Interviewer: The target is a DUF3828 domain-containing protein from Ornithobacterium rhinotracheale: MIKKLSFVLFSCLIFGQQSQNLEEKFIKEFYVSYMNDDKIDLSNYMSRSLINKINQAQKTLDFSYITRSQDITNDMLKSIEVKKLSNKWYQVNYYSIFNKDTTFFKIPLKISKGNHLKIVDIAAPKKLSNKK

The starting binder is a nanobody: EVQLVESGGGLVQPGGSLRLSCAASGRTFSSYHMGWFRQAPGQEREFVALINRRGTSTDYSDSAKGRFTISRDNAKNTVYLQMNSLKPEDTGVYFCAAVFFYSVNPHYWGQGTQVTVSS

Modelled complex:
Amino acid sequence: MIKKLSFVLFSCLIFGQQSQNLEEKFIKEFYVSYMNDDKIDLSNYMSRSLINKINQAQKTLDFSYITRSQDITNDMLKSIEVKKLSNKWYQVNYYSIFNKDTTFFKIPLKISKGNHLKIVDIAAPKKLSNKK
Amino acid sequence: EVQLVESGGGLVQPGGSLRLSCAASGRTFSSYHMGWFRQAPGQEREFVALINRRGTSTDYSDSAKGRFTISRDNAKNTVYLQMNSLKPEDTGVYFCAAVFFYSVNPHYWGQGTQVTVSS
């Protein structure tokens, strides 16, 4: 009886974390698919306005708006972590190791919970870091 | 910076076969889509074949379909073009190209290797 009750309470706590994790799983699935070079349709993950924003910004960037990197490495793919920042805002974290140097990536993005989950914004990259 | 070096070109009779190789050095090879382009004298470079960074998807020009096969070995940082049933119109300089995974246009080019199909 006590073990069953504790397991139910633990399951409820995990389920509460799992319900808050639906957006995090959605975001992680997107980044994993994108980094695996899957032929994904961005419109299944993003609003049309965000796709247009990214396409325009990408014309002047020498790295990926979405990943912040020119490269995709196994370290990045294996280290993807998503956390909630605030209402509707999340952050994708991962790192890349190149020539023994580690670079950390933190990418804020916004989710809409309409009929389907959609990424509606990804924070613009810092353009000034590219002038060096 | 990515450096690309093609090899395997030469003179071959119509109906013959050649295998081109492109060795890549520099940045992470597996981060790039790779392609082959060719150029006849006085003409623009034309698309021949493309392979995605993981090697799971390929695309070919109409003239290459059914005769040419692009492949890659990411452990050896090498992309290949197997050319079968060669025709005189396949004559030209063949260039290897690297395409950033977030781009649609080639960013790095090799020096080219000459392919001549003639009796």
């Amino acid at each position: 009886m006590i073990k069953k009750l504790s397991f139910v309470l633990f399951s409820c706590l995990i389920f509460g974390q799992q319900s808050q994790n639906l957006e995090e799983k959605f975001i992680k699935e997107f980044y994993v698919s994108y980094m695996n070079d899957d032929k994904i349709d961005l419109s299944n993950y993003m609003s049309r306005s965000l796709i247009n924003k990214i396409n325009q910004a990408q014309k002047t960037l020498d790295f990926s708006y979405i990943t912040r990197s020119q490269d995709i490495t196994n370290d990045m793919l294996k280290s993807i972590e998503v956390k909630k920042l605030s209402n509707k805002w999340y952050q994708v974290n991962y790192y890349s190791i190149f020539n023994k140097d580690t670079t950390f990536f933190k990418i804020p993005l916004k989710i809409s919970k309409g009929n389907h989950l959609k990424i509606v914004d990804i924070a613009a990259p810092k353009k000034l870091s590219n002038k060096k | 910076e990515v450096q690309l070096v093609e090899s395997g070109g030469g003179l071959v009779q119509p109906g013959g076969s050649l295998r081109l190789s492109c060795a890549a050095s520099g940045r992470t090879f597996s981060s790039y889509h790779m392609g082959w382009f060719r150029q006849a004298p006085g003409q623009e470079r034309e698309f021949v074949a493309l392979i995605n960074r993981r090697g799971t998807s390929t695309d070919y020009s109409d003239s290459a379909k059914g005769r040419f096969t692009i492949s890659r070995d990411n452990a050896k940082n090498t992309v290949y073009l197997q050319m079968n049933s060669l025709k005189p119109e396949d004559t030209g300089v063949y260039f290897c190209a690297a395409v950033f995974f977030y781009s649609v246009n080639p960013h790095y080019w090799g020096q080219g290797t000459q392919v001549t199909v003639s009796s």

What is the site like?

Designer: It includes the target's helical residues Tyr34, Met35, Asn36 and Gln58, and its loop residues Asp37 to Lys39, Asp62 to Ser64, Thr67 and Ser69 to Ile72. Numbering runs sequentially along each chain, not by an antibody scheme. All structures and outcomes here are computed predictions, not measurements. Each design is compared with the baseline, the best so far. Initially that is the starting nanobody, which cannot be placed reliably on the target.

Interviewer: What does S103R do, in the binder's CDR3 loop?

Designer: It scores below the baseline. A small hydroxyl side chain becomes long and positive, but neither version docks convincingly, so contacts cannot explain the drop.

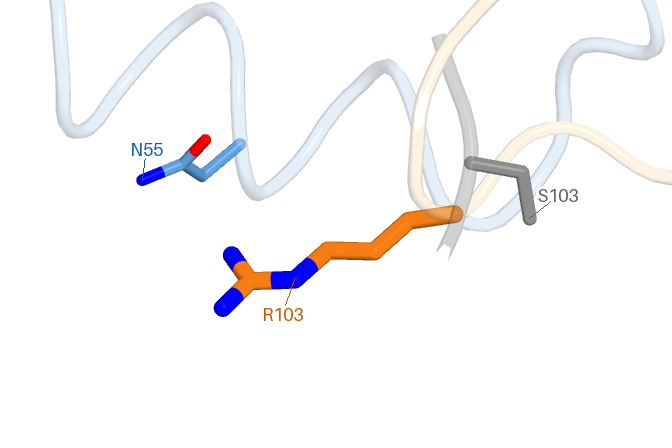
S103R and target Asn55, with the old side chain gray, the new one orange and the target blue. These views use one predicted model apiece and draw its polar contacts as dashes; only those that persist from model to model count as bonds in the text.

Interviewer: And S57D in CDR2, with Y102T in CDR3?

Designer: The pair is predicted to impair binding. It adds a negative charge and removes an aromatic ring, but the placement is still uncertain and neither can be singled out.

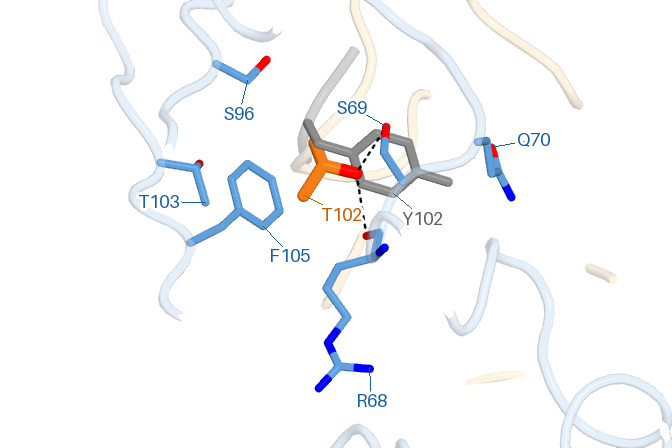
Y102T near target Arg68, Ser69 and Gln70, with the old binder laid onto the new pose.

Interviewer: What about N52Y in CDR2, with F101Y in CDR3?

Designer: That design scores far above the start and becomes the baseline. The binder now has a defined position, with its Tyr52 against target Asp38 and Lys39. Its Tyr101 nestles among target Tyr34, Ser64, Thr67, Gln70, Asp71 and Ile72, hydrogen bonding to Thr67 and the Ser69 backbone. Phenylalanine lacks the hydroxyl for such bonds, which may explain tyrosine's fit, though the two substitutions share the credit.

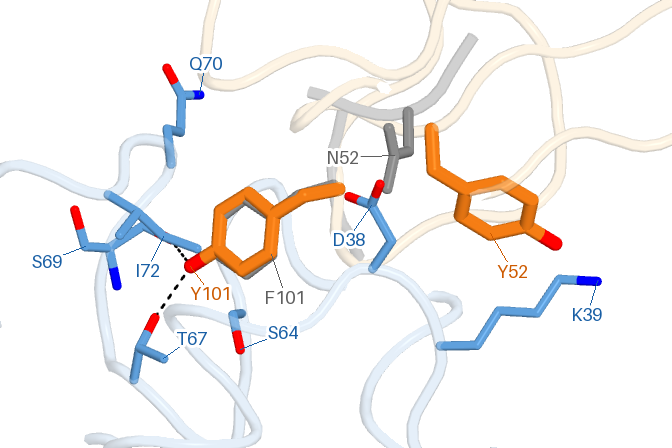
N52Y and F101Y with target Asp38, Lys39, Ser64, Thr67, Ser69, Gln70 and Ile72.

Interviewer: How does R54N in CDR2 fare?

Designer: It scores below the baseline. Binder Arg54 contacts target Asn36 and Asp38 and hydrogen bonds to both, whereas asparagine bonds only to the target's Asp37 backbone. Binder Gly55 and Thr56 also lose their hydrogen bonds to Asp38, suggesting that arginine helps position this whole turn.

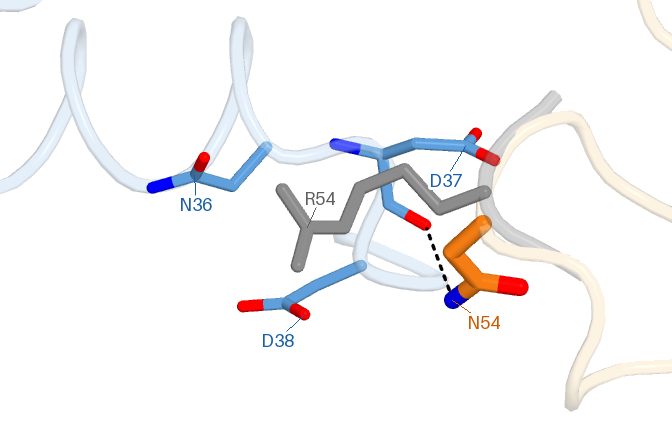
R54N beside target Asn36, Asp37 and Asp38.

Interviewer: Suppose Y52N is combined with F100D in CDR3?

Designer: This is predicted to impair binding severely, and the docking becomes uncertain. Binder Tyr52 had rested on target Asp38 and Lys39, while binder Phe100 only grazed target Gln70. Losing the tyrosine ring could be responsible, as could bringing another acid toward an acidic site.

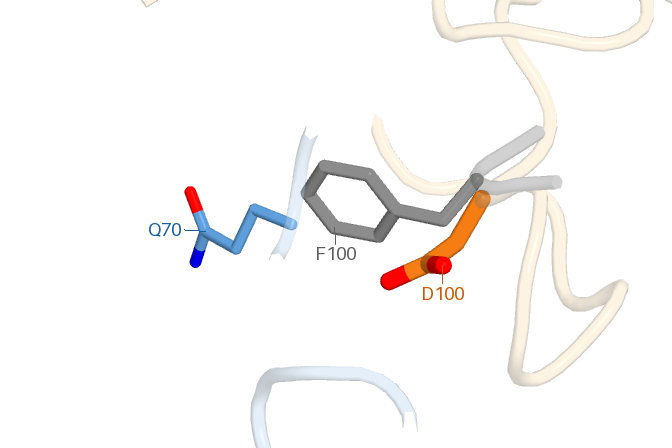
F100D near target Gln70, laid onto the baseline pose.

Interviewer: And S31K in CDR1, with Y52S?

Designer: It scores far below the baseline, with no dependable placement. Binder Ser31 had touched target Asp71 and hydrogen bonded to the Ile72 backbone. Lysine may be too long there, and serine at 52 too short to replace the ring, but the effects cannot be separated.

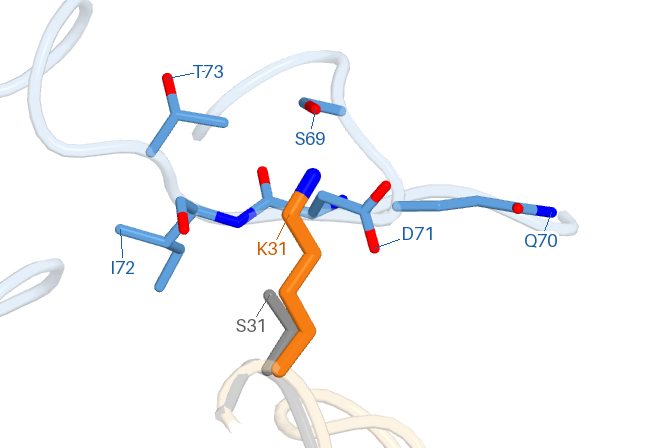
S31K near target Ser69 through Thr73, laid onto the baseline pose.

Interviewer: What happens with R27F in CDR1, plus Y101P?

Designer: Together they are predicted to impair binding greatly, leaving no clear pose. Phenylalanine cannot make binder Arg27's salt bridge to target Asp71. Proline lacks Tyr101's aromatic ring and hydroxyl, and it restricts the backbone. The broad contacts of Tyr101 make its loss the likelier cause, though that is an inference.

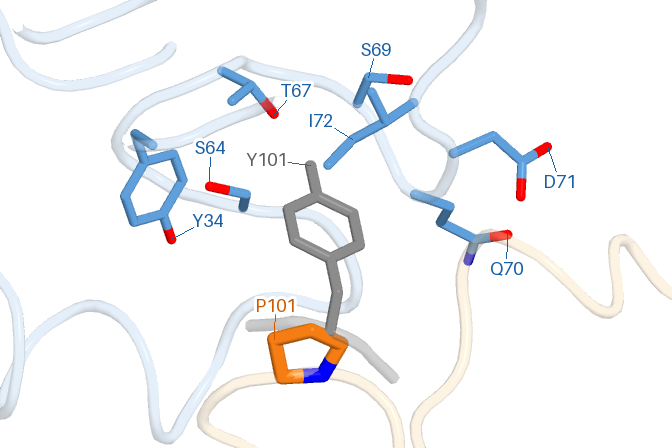
Y101P among target Tyr34, Ser64, Thr67 and Ser69 through Ile72, laid onto the baseline pose.

Interviewer: What does S31E do alone?

Designer: It scores below the baseline. Glutamate keeps the hydrogen bond to the target's Ile72 backbone but leans on Ile72 instead of Asp71. Elsewhere, binder Tyr102 loses its bond to the target's Phe63 backbone. The larger side chain may shift the binder, and its charge may suit Asp71 poorly.

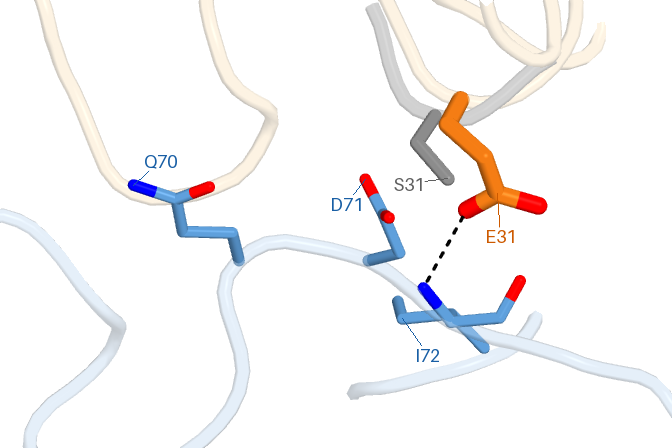
S31E beside target Gln70, Asp71 and Ile72.

Interviewer: And D59Y in CDR2?

Designer: This design scores far below the baseline. Binder Asp59 forms a salt bridge with target Lys39, which neutral tyrosine cannot, and the binder no longer settles in a reliable position. Since this is a single substitution, the position clearly matters, probably through that charge pair, although added bulk could contribute.

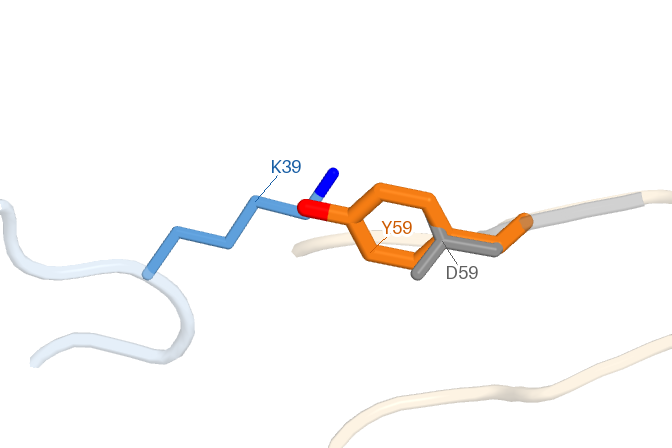
D59Y near target Lys39, laid onto the baseline pose.

Interviewer: What about H33R in CDR1?

Designer: It is predicted to improve binding and joins the baseline. Binder His33 has no consistent target contact, whereas arginine reaches target Asp37 and forms a salt bridge, presumably thanks to its length and dependable positive charge. CDR2 adjusts too. Binder Tyr52 moves from target Asp38 to Asp37, binder Arg53 gains contacts with Asn36 and Asp37, and binder Arg54 gives up its packing and backbone hydrogen bond with Asp38.

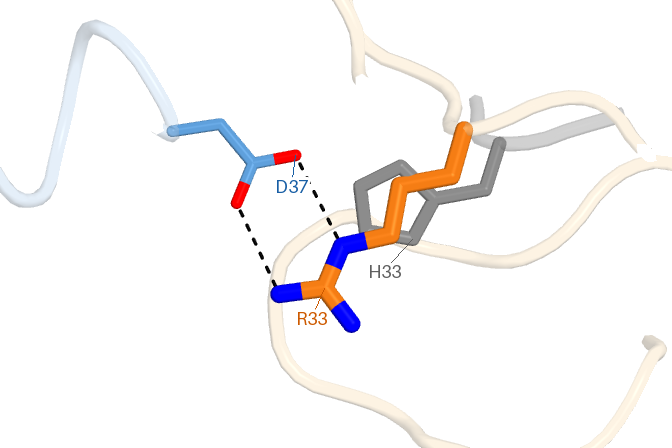
H33R beside target Asp37.

Interviewer: How do R54H and S57E fare together in CDR2?

Designer: They score below the baseline. Binder Arg54 by now has a salt bridge to target Asp38 and a hydrogen bond to the Asn36 backbone, while histidine merely rests against Asn36. Binder Ser57 touches target Lys39, and glutamate adds a bond to that residue's backbone but puts negative charge beside Asp38. Binder Arg53 also loses contact with Asn36. Exchanging attraction for repulsion at Asp38 plausibly outweighs the new bond.

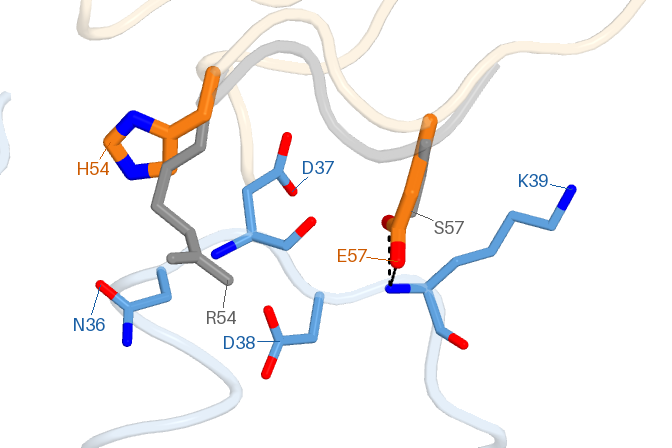
R54H and S57E with target Asn36 through Lys39.

Interviewer: And D59Y with Y101W?

Designer: The combination is predicted to impair binding sharply, and the pose becomes unreliable. It removes the acid facing target Lys39 and the tyrosine that bonds to target Thr67 and Ser69. D59Y alone already causes a large drop, so this says little about tryptophan except that it brings no rescue.

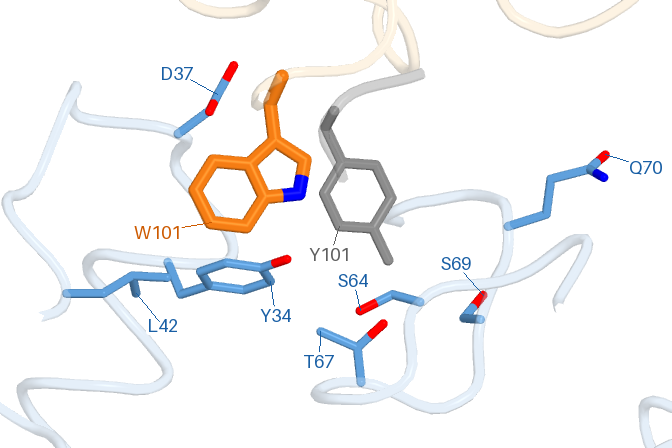
Y101W among target Tyr34, Asp37, Leu42, Ser64, Thr67, Ser69 and Gln70, laid onto the baseline pose.

Interviewer: What of R33N with D59G?

Designer: That scores far below the baseline, without a convincing placement. Neither neutral replacement can keep its predecessor's salt bridge, to target Asp37 and Lys39 respectively. Glycine adds no bulk, which fits charge being important at 59, but the simultaneous loss of binder Arg33 leaves that open.

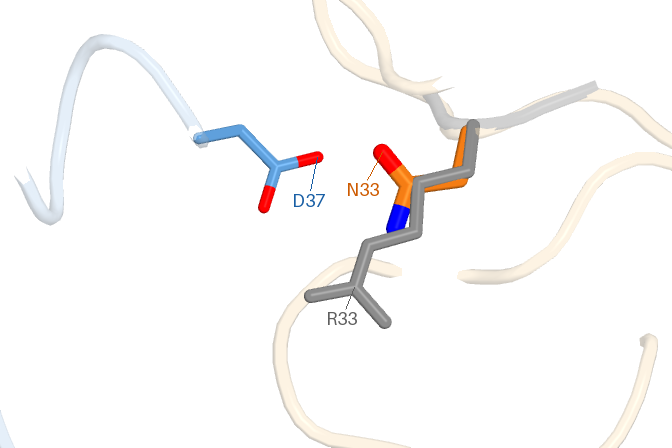
R33N near target Asp37, laid onto the baseline pose.

Interviewer: And R27H with Y52E?

Designer: These are predicted to impair binding heavily, and the docking is again unresolved. Binder Arg27 has no persistent contact in this baseline, while binder Tyr52 lies against target Asp37 and Lys39. Suspicion therefore falls on swapping that ring for an acid next to Asp37, though it is not isolated.

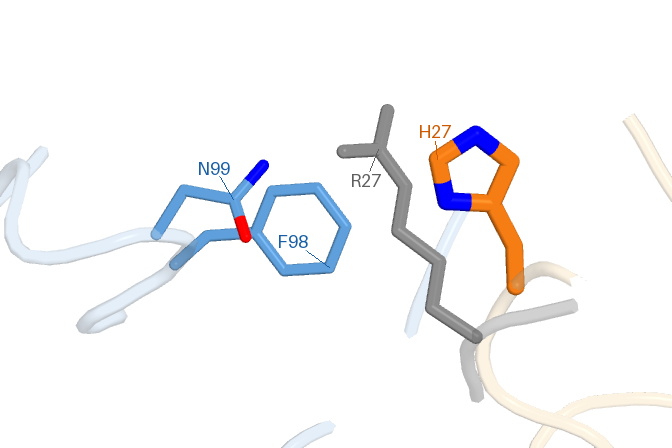
R27H with target Phe98 and Asn99, laid onto the baseline pose.

Interviewer: What about T56Y in CDR2, with F100R in CDR3?

Designer: The design scores above the baseline, and both substitutions carry forward. Binder position 56 only brushes target Asp38 before and after, and Arg100 touches target Gln70 less than Phe100 does. Binder Ser57 gains a hydrogen bond to the Asp38 backbone, while binder Arg53 loses its contact with target Asn36 and its backbone bond to Asp37. These contacts do not explain the gain, though extra positive charge may suit the acidic surface.

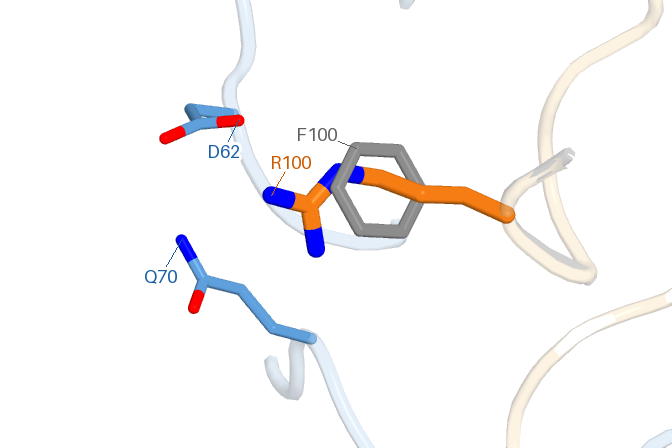
F100R near target Asp62 and Gln70.

Interviewer: How does S31L fare?

Designer: It scores below the baseline. Leucine lies against target Asp71 and Ile72 but gives up serine's hydrogen bond to the Ile72 backbone. Binder Thr28, Arg53 and Ser57 lose contacts with target Asp71, Ile72 and Asp38 respectively, and new hydrogen bonds from binder Arg53, Arg54 and Thr58 apparently do not compensate. As with glutamate, a bigger side chain seems to disturb the wider fit.

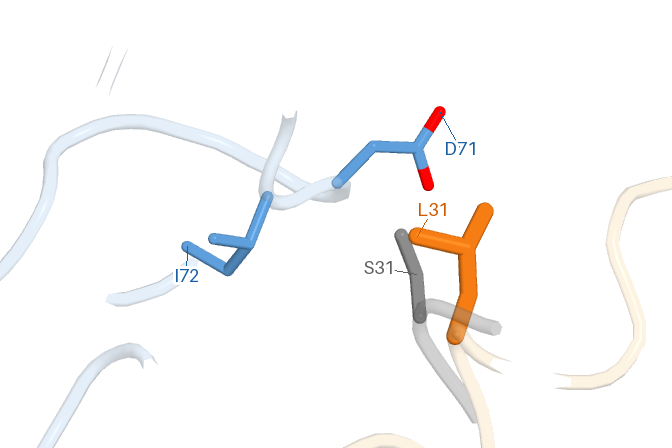
S31L beside target Asp71 and Ile72.

Interviewer: Which design is best overall?

Designer: The one carrying H33R, N52Y, T56Y, F100R and F101Y, which scores far above the start and has a confidently predicted interface: EVQLVESGGGLVQPGGSLRLSCAASGRTFSSYRMGWFRQAPGQEREFVALIYRRGYSTDYSDSAKGRFTISRDNAKNTVYLQMNSLKPEDTGVYFCAAVRYYSVNPHYWGQGTQVTVSS

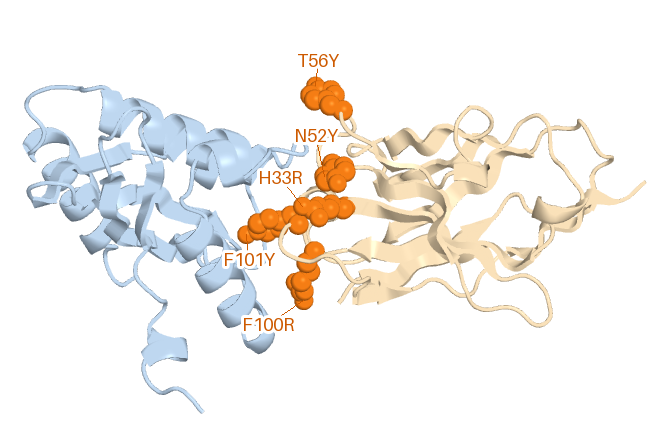
The final complex, with the target pale blue, the binder pale orange and the substituted side chains as orange spheres.

Interviewer: So what does this target want from a binder?

Designer: The predictions favor matching the target's Asp37, Asp38 and Lys39 charge for charge, with binder Arg33, Arg54 and Asp59, and laying the binder's Tyr52 ring alongside. In CDR3 they favor tyrosines that both pack and hydrogen bond: Tyr101 by target Thr67 and Ser69, and Tyr102 along target Asp62 to Ser64. Support for all three tyrosines comes from contacts and paired substitutions only. In CDR1, small hydroxyl residues appear to fit, with Thr28 bonding to target Asp71 and Ser31 to the Ile72 backbone. Binder Tyr56 and Arg100 are favored as a pair, for unclear reasons.

The predictions argue against enlarging binder position 31, shortening Arg54, replacing Asp59, removing the rings at 52 or 101, or placing new acids beside the target's aspartates.